Side-chain edits to a minibinder against an MmcB-like DNA repair protein

The target is an MmcB-like DNA repair protein from Caudoviricetes, possibly a single domain of it: MAFKRRKAERQTQAVFTSMSRPDRTMFITEAAQRYWIDKRYSCHVELGLIKQGNLRADVFCLNTKCDMIITEVKSCWADFNTDKKWHKYLPFCMRMYFAIDEALFESHGDRIIERIRVSGVGLIVVNKFGSAFVRSNAKRKTMKNEIVAKLLIKAAWRGGRFA

The starting design is a minibinder of 89 residues: MRRRFYSIKMLFVVRYRGKKYRIYLAETRRITRSEAEEKRRRAREYLDRARRRLRRRYPGLEVLASEYEVLETRAREERPLRESVWPLR

Predicted starting complex, target first:
Amino acid sequence: MAFKRRKAERQTQAVFTSMSRPDRTMFITEAAQRYWIDKRYSCHVELGLIKQGNLRADVFCLNTKCDMIITEVKSCWADFNTDKKWHKYLPFCMRMYFAIDEALFESHGDRIIERIRVSGVGLIVVNKFGSAFVRSNAKRKTMKNEIVAKLLIKAAWRGGRFA
Amino acid sequence: MRRRFYSIKMLFVVRYRGKKYRIYLAETRRITRSEAEEKRRRAREYLDRARRRLRRRYPGLEVLASEYEVLETRAREERPLRESVWPLR
Repeated sequence: MAFKRRKAERQTQAVFTSMSRPDRTMFITEAAQRYWIDKRYSCHVELGLIKQGNLRADVFCLNTKCDMIITEVKSCWADFNTDKKWHKYLPFCMRMYFAIDEALFESHGDRIIERIRVSGVGLIVVNKFGSAFVRSNAKRKTMKNEIVAKLLIKAAWRGGRFA
Repeated sequence: MRRRFYSIKMLFVVRYRGKKYRIYLAETRRITRSEAEEKRRRAREYLDRARRRLRRRYPGLEVLASEYEVLETRAREERPLRESVWPLR
């Protein structure tokens, strides 16, 4: 079993490392959007969360019950490990997930889960086919009503037709 | 007898005009669990059919590897076969 696991890991590593970093990020982002769309959420890529500053959600999703979910994409360990600001997203969602590829999960998944679970953040893993699976559940929490209202406006403005 | 939505995906690693690519073919079908298992058992046949289709569309295409996945999904509708192409480094 350990021998076959290492071979499968090398194959998965080869698939993802052969992608450019921007393509790897785009691949994970597309898979994460599909995952939430299939669960009846609308998804908004690169949604600004505040009036001033650069706090943008990689994937912001909401449904008709106003359930708001942020998914942040990480395509390498360095990107995840140096990010000290992801807890800033927590006030802007009812659940938060990181999305990573299966190669990153195989190499660092336990360390990532250990670090994010303390804050109730979940983990989505994207395999080489672009299929997404929840590997660690997010803890549901409440949001301030004023933040909910502001994000509804931002999503509506993004999706509205103006011409 | 119960029909559910399944994601059916093919991954091809190819060489075309001296460059390597990953080609995905993906569809969503509303089928029974038994039909999904049959698709898994007949993966080689479906991959060969898709390989011939790709070679017609991309003359001279060399298939270096192929893989097949069938998974139950929560999709709300069937989706026709779609192709996406990703360059390799």

Every structure and binding outcome here is predicted by computation, and none has been measured.

One part of the target site is a turn between strands, made of N127, K128, F129, G130 and S131, with F133 just beyond. The rest is mostly helical. It includes a stretch from A8 to M19, a patch formed by D23, M26 and F27, and a charged group of R34, D38, K39 and R40. The binder meets this surface with its strands and loops. Each variant makes one edit to the current lead, the best design so far, which at first is the starting design.

The edit K9F falls in the binder's first strand. The lysine lies against target F129 and hydrogen bonds to S131 and to the backbone of F129 and G130. The binder carrying K9F is predicted to bind far worse than the current lead. It has no reliable placement on the target, so its contacts cannot be read. A likely cause is that a phenyl ring can donate none of the lysine's hydrogen bonds.

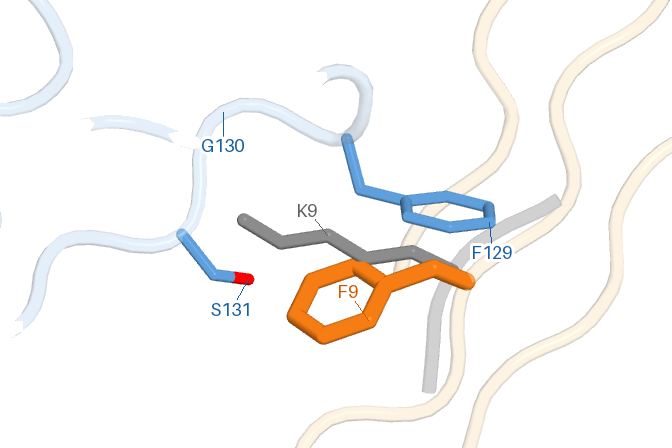
K9F is overlaid on the earlier design's pose, with the old side chain gray, the new one orange, and target F129, G130 and S131 blue. Only one of the repeated predictions is pictured each time, with dashes for its possible hydrogen bonds; the text goes by what most predictions agree on, which may be fewer bonds.

K9N replaces the same lysine, hydrogen bonded to the target's turn, with a short, neutral amide. If the binder undergoes this edit, the complex is expected to form far less readily. The asparagine still touches target F129, but the hydrogen bonds are gone. Taken with K9F, this suggests that neither bulk nor polarity is enough, and that the position needs a donor with long reach, perhaps a charged one.

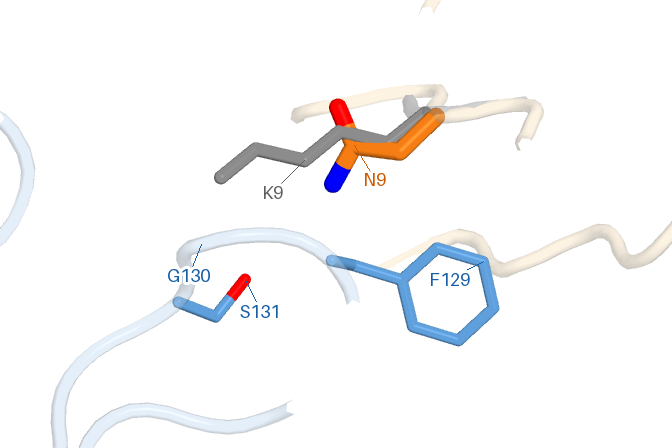
K9N is shown with target F129, G130 and S131.

A75V enlarges a binder loop residue that only grazes target D38. If it is introduced, predicted binding weakens. The valine rests against D38, but binder T73 loses its hydrogen bond to that aspartate, and binder R76 no longer leans on target R40. The branched side chain probably shifts the loop, so its own contact comes at its neighbors' expense.

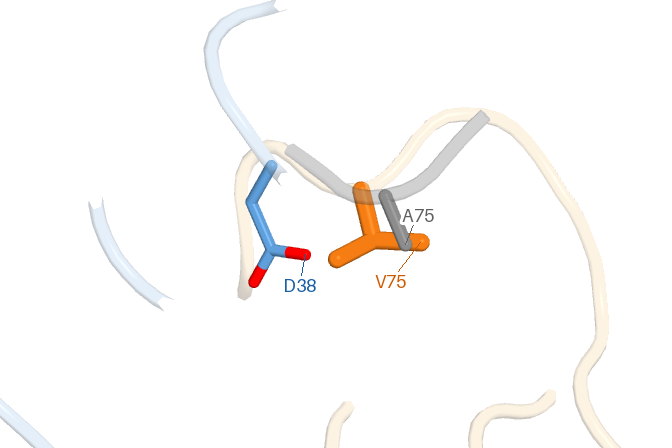
A75V is shown with target D38.

L71W alters a leucine in the binder's third strand that sits against target F133. This variant underperforms the current lead in predicted binding. The tryptophan meets the same phenylalanine and finds no new partner. The contacts do not explain the loss.

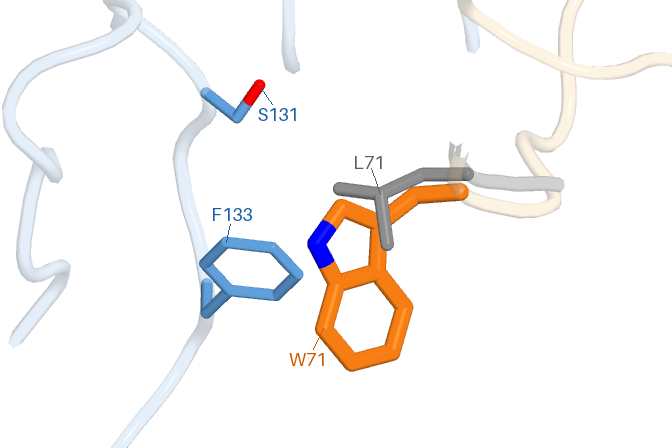
L71W is shown with target S131 and F133.

E69D shortens a glutamate on the same strand, one that hydrogen bonds to target N127 and S131 and lies along F129. With this edit, the complex is predicted to form far less readily. No dependable bound arrangement emerges. Since aspartate keeps the charge and lacks only a methylene, the likely problem is that its carboxylate falls short of those partners.

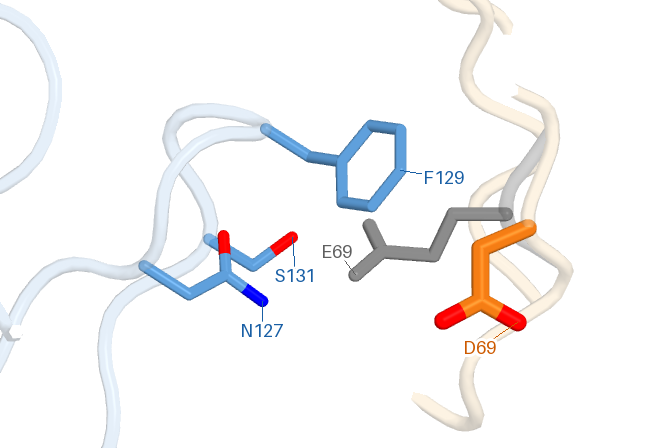
E69D is shown with target N127, F129 and S131.

E69R puts a long, positive side chain in place of the glutamate that links target N127 and S131. If it is introduced, binding is expected to weaken greatly. Where this variant would sit is uncertain. Arginine has ample length, but it donates hydrogen bonds where glutamate accepts them. It may also repel binder K9, which reaches for the same turn.

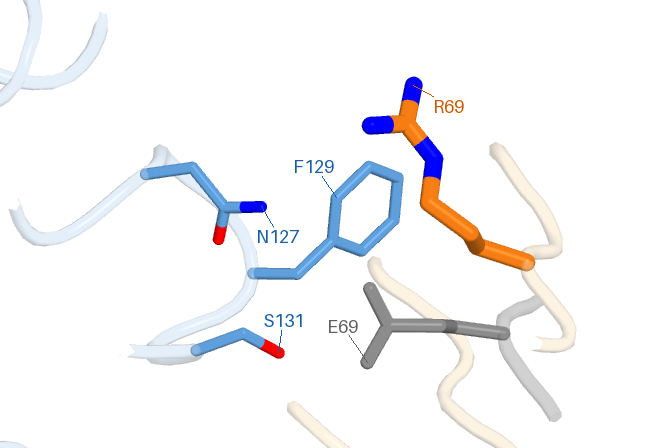
E69R is shown with target N127, F129 and S131.

E69I makes the position nonpolar, where the glutamate has both its hydrogen bonds and its contact with target F129. The binder carrying E69I falls far behind the current lead in predicted binding. Again the model cannot place it with confidence. Together, the substitutions suggest that this position needs an acceptor with the reach of glutamate.

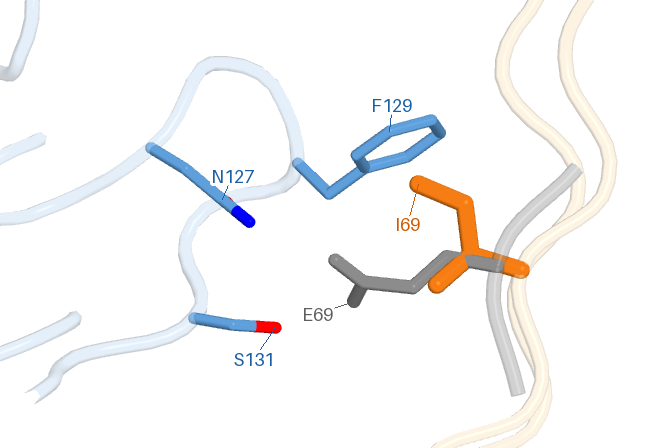
E69I is overlaid on the earlier design's pose, with target N127, F129 and S131.

R79Y removes a binder loop arginine that lies near another positive charge, target R34. If the binder undergoes this edit, the complex is expected to form about as readily, so the edit is not kept. The tyrosine makes no consistent contact, and binder R22 loses its hydrogen bond to target S18. Any relief from repulsion may be small, or offset by that loss.

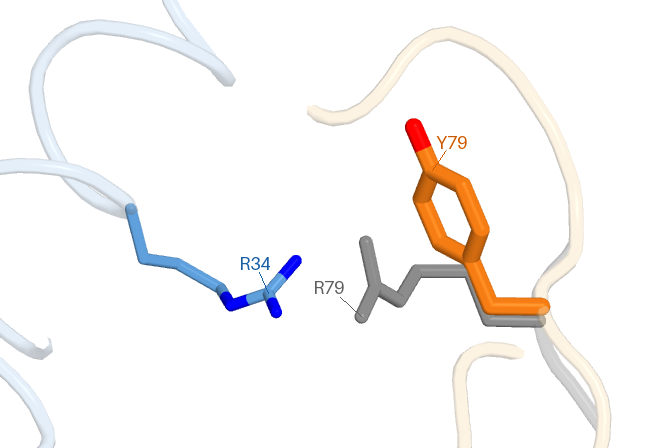
R79Y is shown with target R34.

W86Y shrinks an aromatic residue in the binder's fourth strand, where tryptophan covers target M19, D23, M26 and F27. With it introduced, predicted binding stays about the same, and the current lead stands. Tyrosine keeps D23 and F27 but gives up the methionines. A smaller ring apparently supplies most of what matters here.

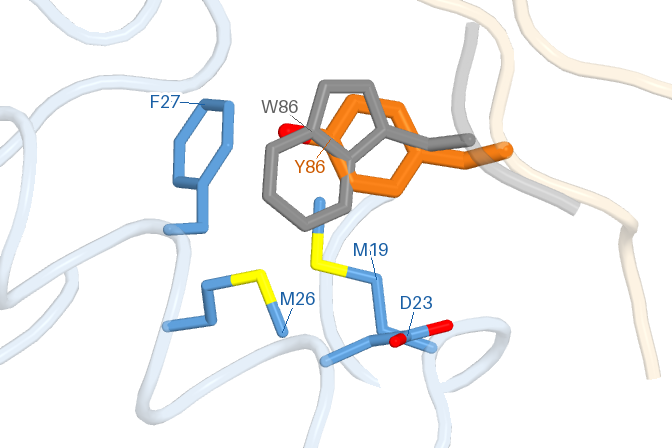
W86Y is shown with target M19, D23, M26 and F27.

R74D reverses the charge of a binder loop residue that sits close to the positive K39 of the target. The binder carrying R74D outperforms the current lead in predicted binding and takes its place. The aspartate nestles against target D38 and K39 and forms a salt bridge with the lysine. Turning repulsion into attraction probably explains the gain, which comes even though binder T73 loses its hydrogen bond to target D38.

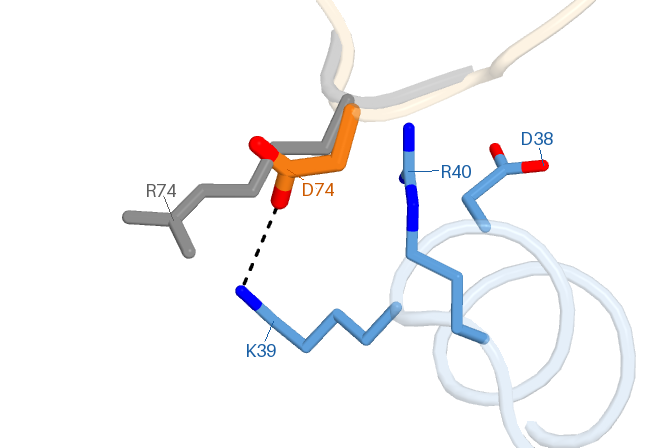
R74D is shown with target D38, K39 and R40.

Y24I, made on top of R74D, lies in the binder's second strand. The tyrosine touches target F27, K128 and F129 and hydrogen bonds to the backbone of K128. After this edit, the complex is predicted to form more readily, and the variant becomes the current lead. Isoleucine keeps the phenylalanines and lets go of K128. Elsewhere, binder A75 settles against target D38, while binder W86 leaves target D23. A compact hydrophobic residue well suited to strands may fit these rings well enough to outweigh the lost hydrogen bond.

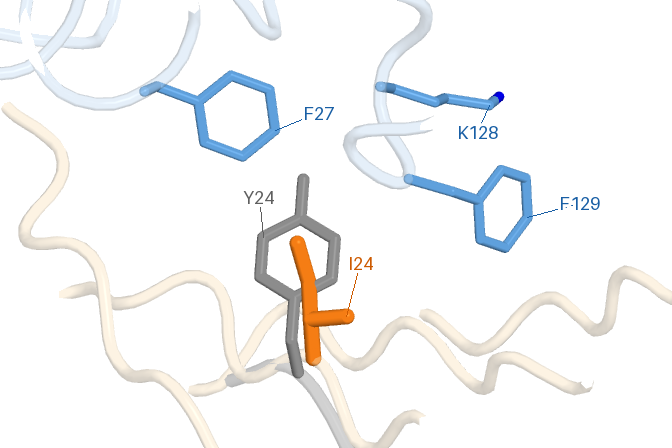
Y24I is shown with target F27, K128 and F129.

R22D changes a nearby arginine on that strand, which in the current lead hydrogen bonds to the backbone of target V15. If it is introduced, predicted binding weakens sharply. The variant has no trustworthy position on the target. A short, negative side chain is plausibly costly to bury beside a valine and a backbone carbonyl, since neither can make up for the water it sheds.

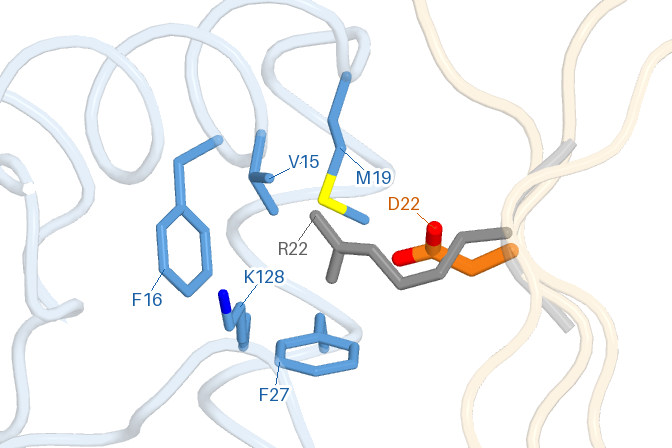
R22D is overlaid on the earlier design's pose, with target V15, F16, M19, F27 and K128.

R89M changes the binder's C-terminal residue, which touches target S18 and shares a backbone-to-backbone hydrogen bond with it. This variant roughly matches the current lead in predicted binding and is not carried forward. Methionine retains the hydrogen bond and shifts its packing to target M19 and S20. The edit is probably tolerated because that bond does not involve the side chain.

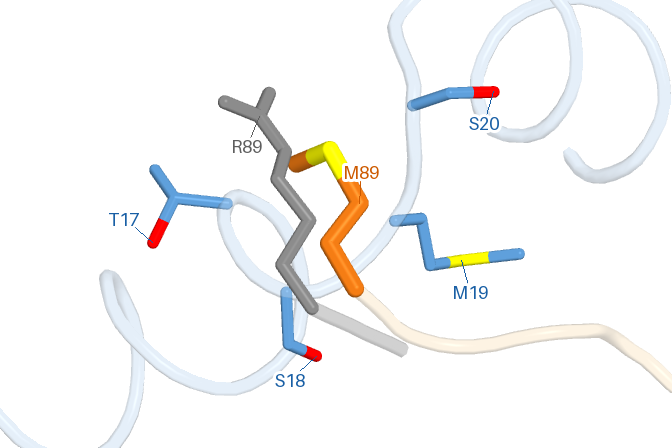
R89M is shown with target T17, S18, M19 and S20.

R22L returns to the binder arginine that hydrogen bonds to the backbone of target V15, this time making it nonpolar. If the binder undergoes this edit, the complex is expected to form more readily, and R22L joins R74D and Y24I in the current lead. Leucine rests directly on V15. Binder L11 and V13 now reach target T12, and V13 also meets target Q11, although binder A75 parts from target D38. Both leucine and aspartate lack the arginine's donor groups, so their opposite outcomes probably reflect a surface that prefers hydrophobic contact to charge.

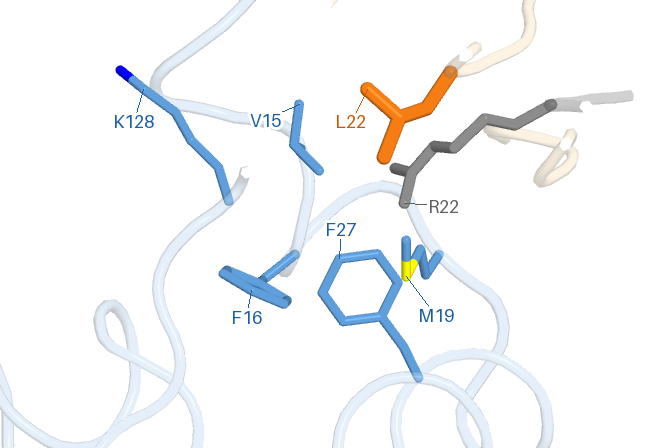
R22L is shown with target V15, F16, M19, F27 and K128.

L64V trims a leucine in the binder's third strand that touches target Q11. With it introduced, binding is predicted to stay about the same, and the leucine remains. Valine has no lasting contact with the target, and the contacts that binder L11 and V13 gained with R22L disappear. This suggests that they contribute little, and that the benefit of R22L may lie mostly at position 22 itself.

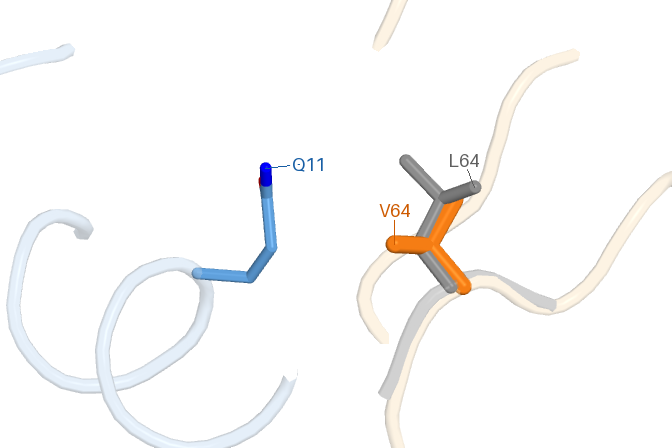
L64V is shown with target Q11.

R89H places histidine at the binder's C terminus, where arginine lies against target S18 and bonds to it through the backbone. The binder carrying R89H is about level with the current lead in predicted binding, so the edit is set aside. Only the backbone hydrogen bond remains. As with methionine, the identity of the side chain seems to matter little.

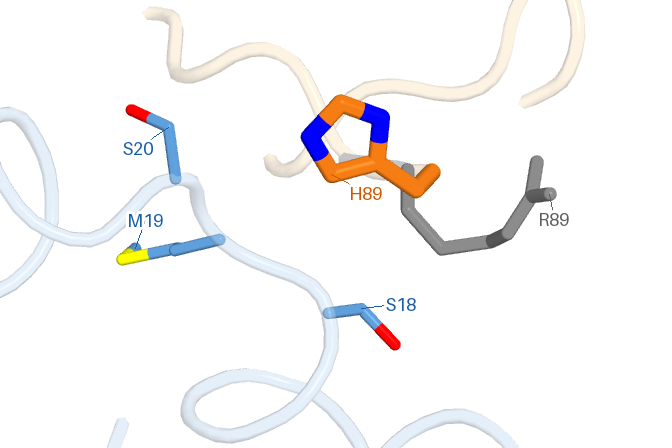
R89H is shown with target S18, M19 and S20.

The best design overall carries R22L, Y24I and R74D. Its interface is modelled with confidence, and it is predicted to bind far better than the starting design. Its sequence is: MRRRFYSIKMLFVVRYRGKKYLIILAETRRITRSEAEEKRRRAREYLDRARRRLRRRYPGLEVLASEYEVLETDAREERPLRESVWPLR

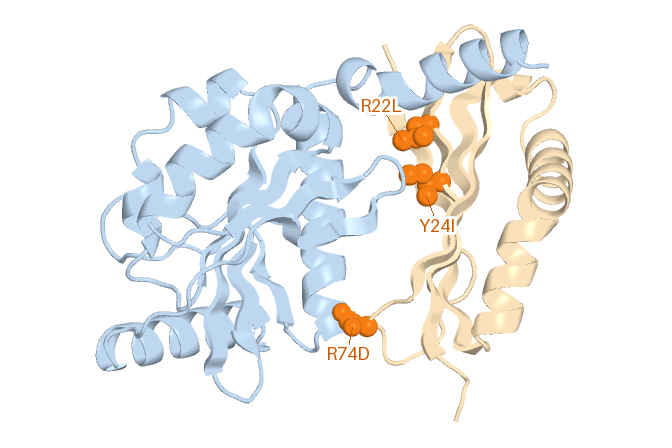
The whole final complex is shown with the target pale blue, the binder pale orange, and the side chains that differ from the start as orange spheres.

Against this target, the predictions favor precise polar contacts at the turn from N127 to S131. Binder K9 supplies a long, positive donor and binder E69 an acceptor of suitable reach, and every replacement tried at either position is heavily disfavored. On the binder's second strand, they favor medium-sized hydrophobic residues, with L22 against target V15 and I24 against target F129. In the loop facing target K39, they favor a negative residue at binder position 74.

The predictions leave more freedom at binder positions 64, 79 and 89, and accept either tryptophan or tyrosine at 86. Besides leaving K9 and E69 alone, they favor avoiding aspartate at binder position 22, a positive charge at 74, and added bulk at 71 or 75.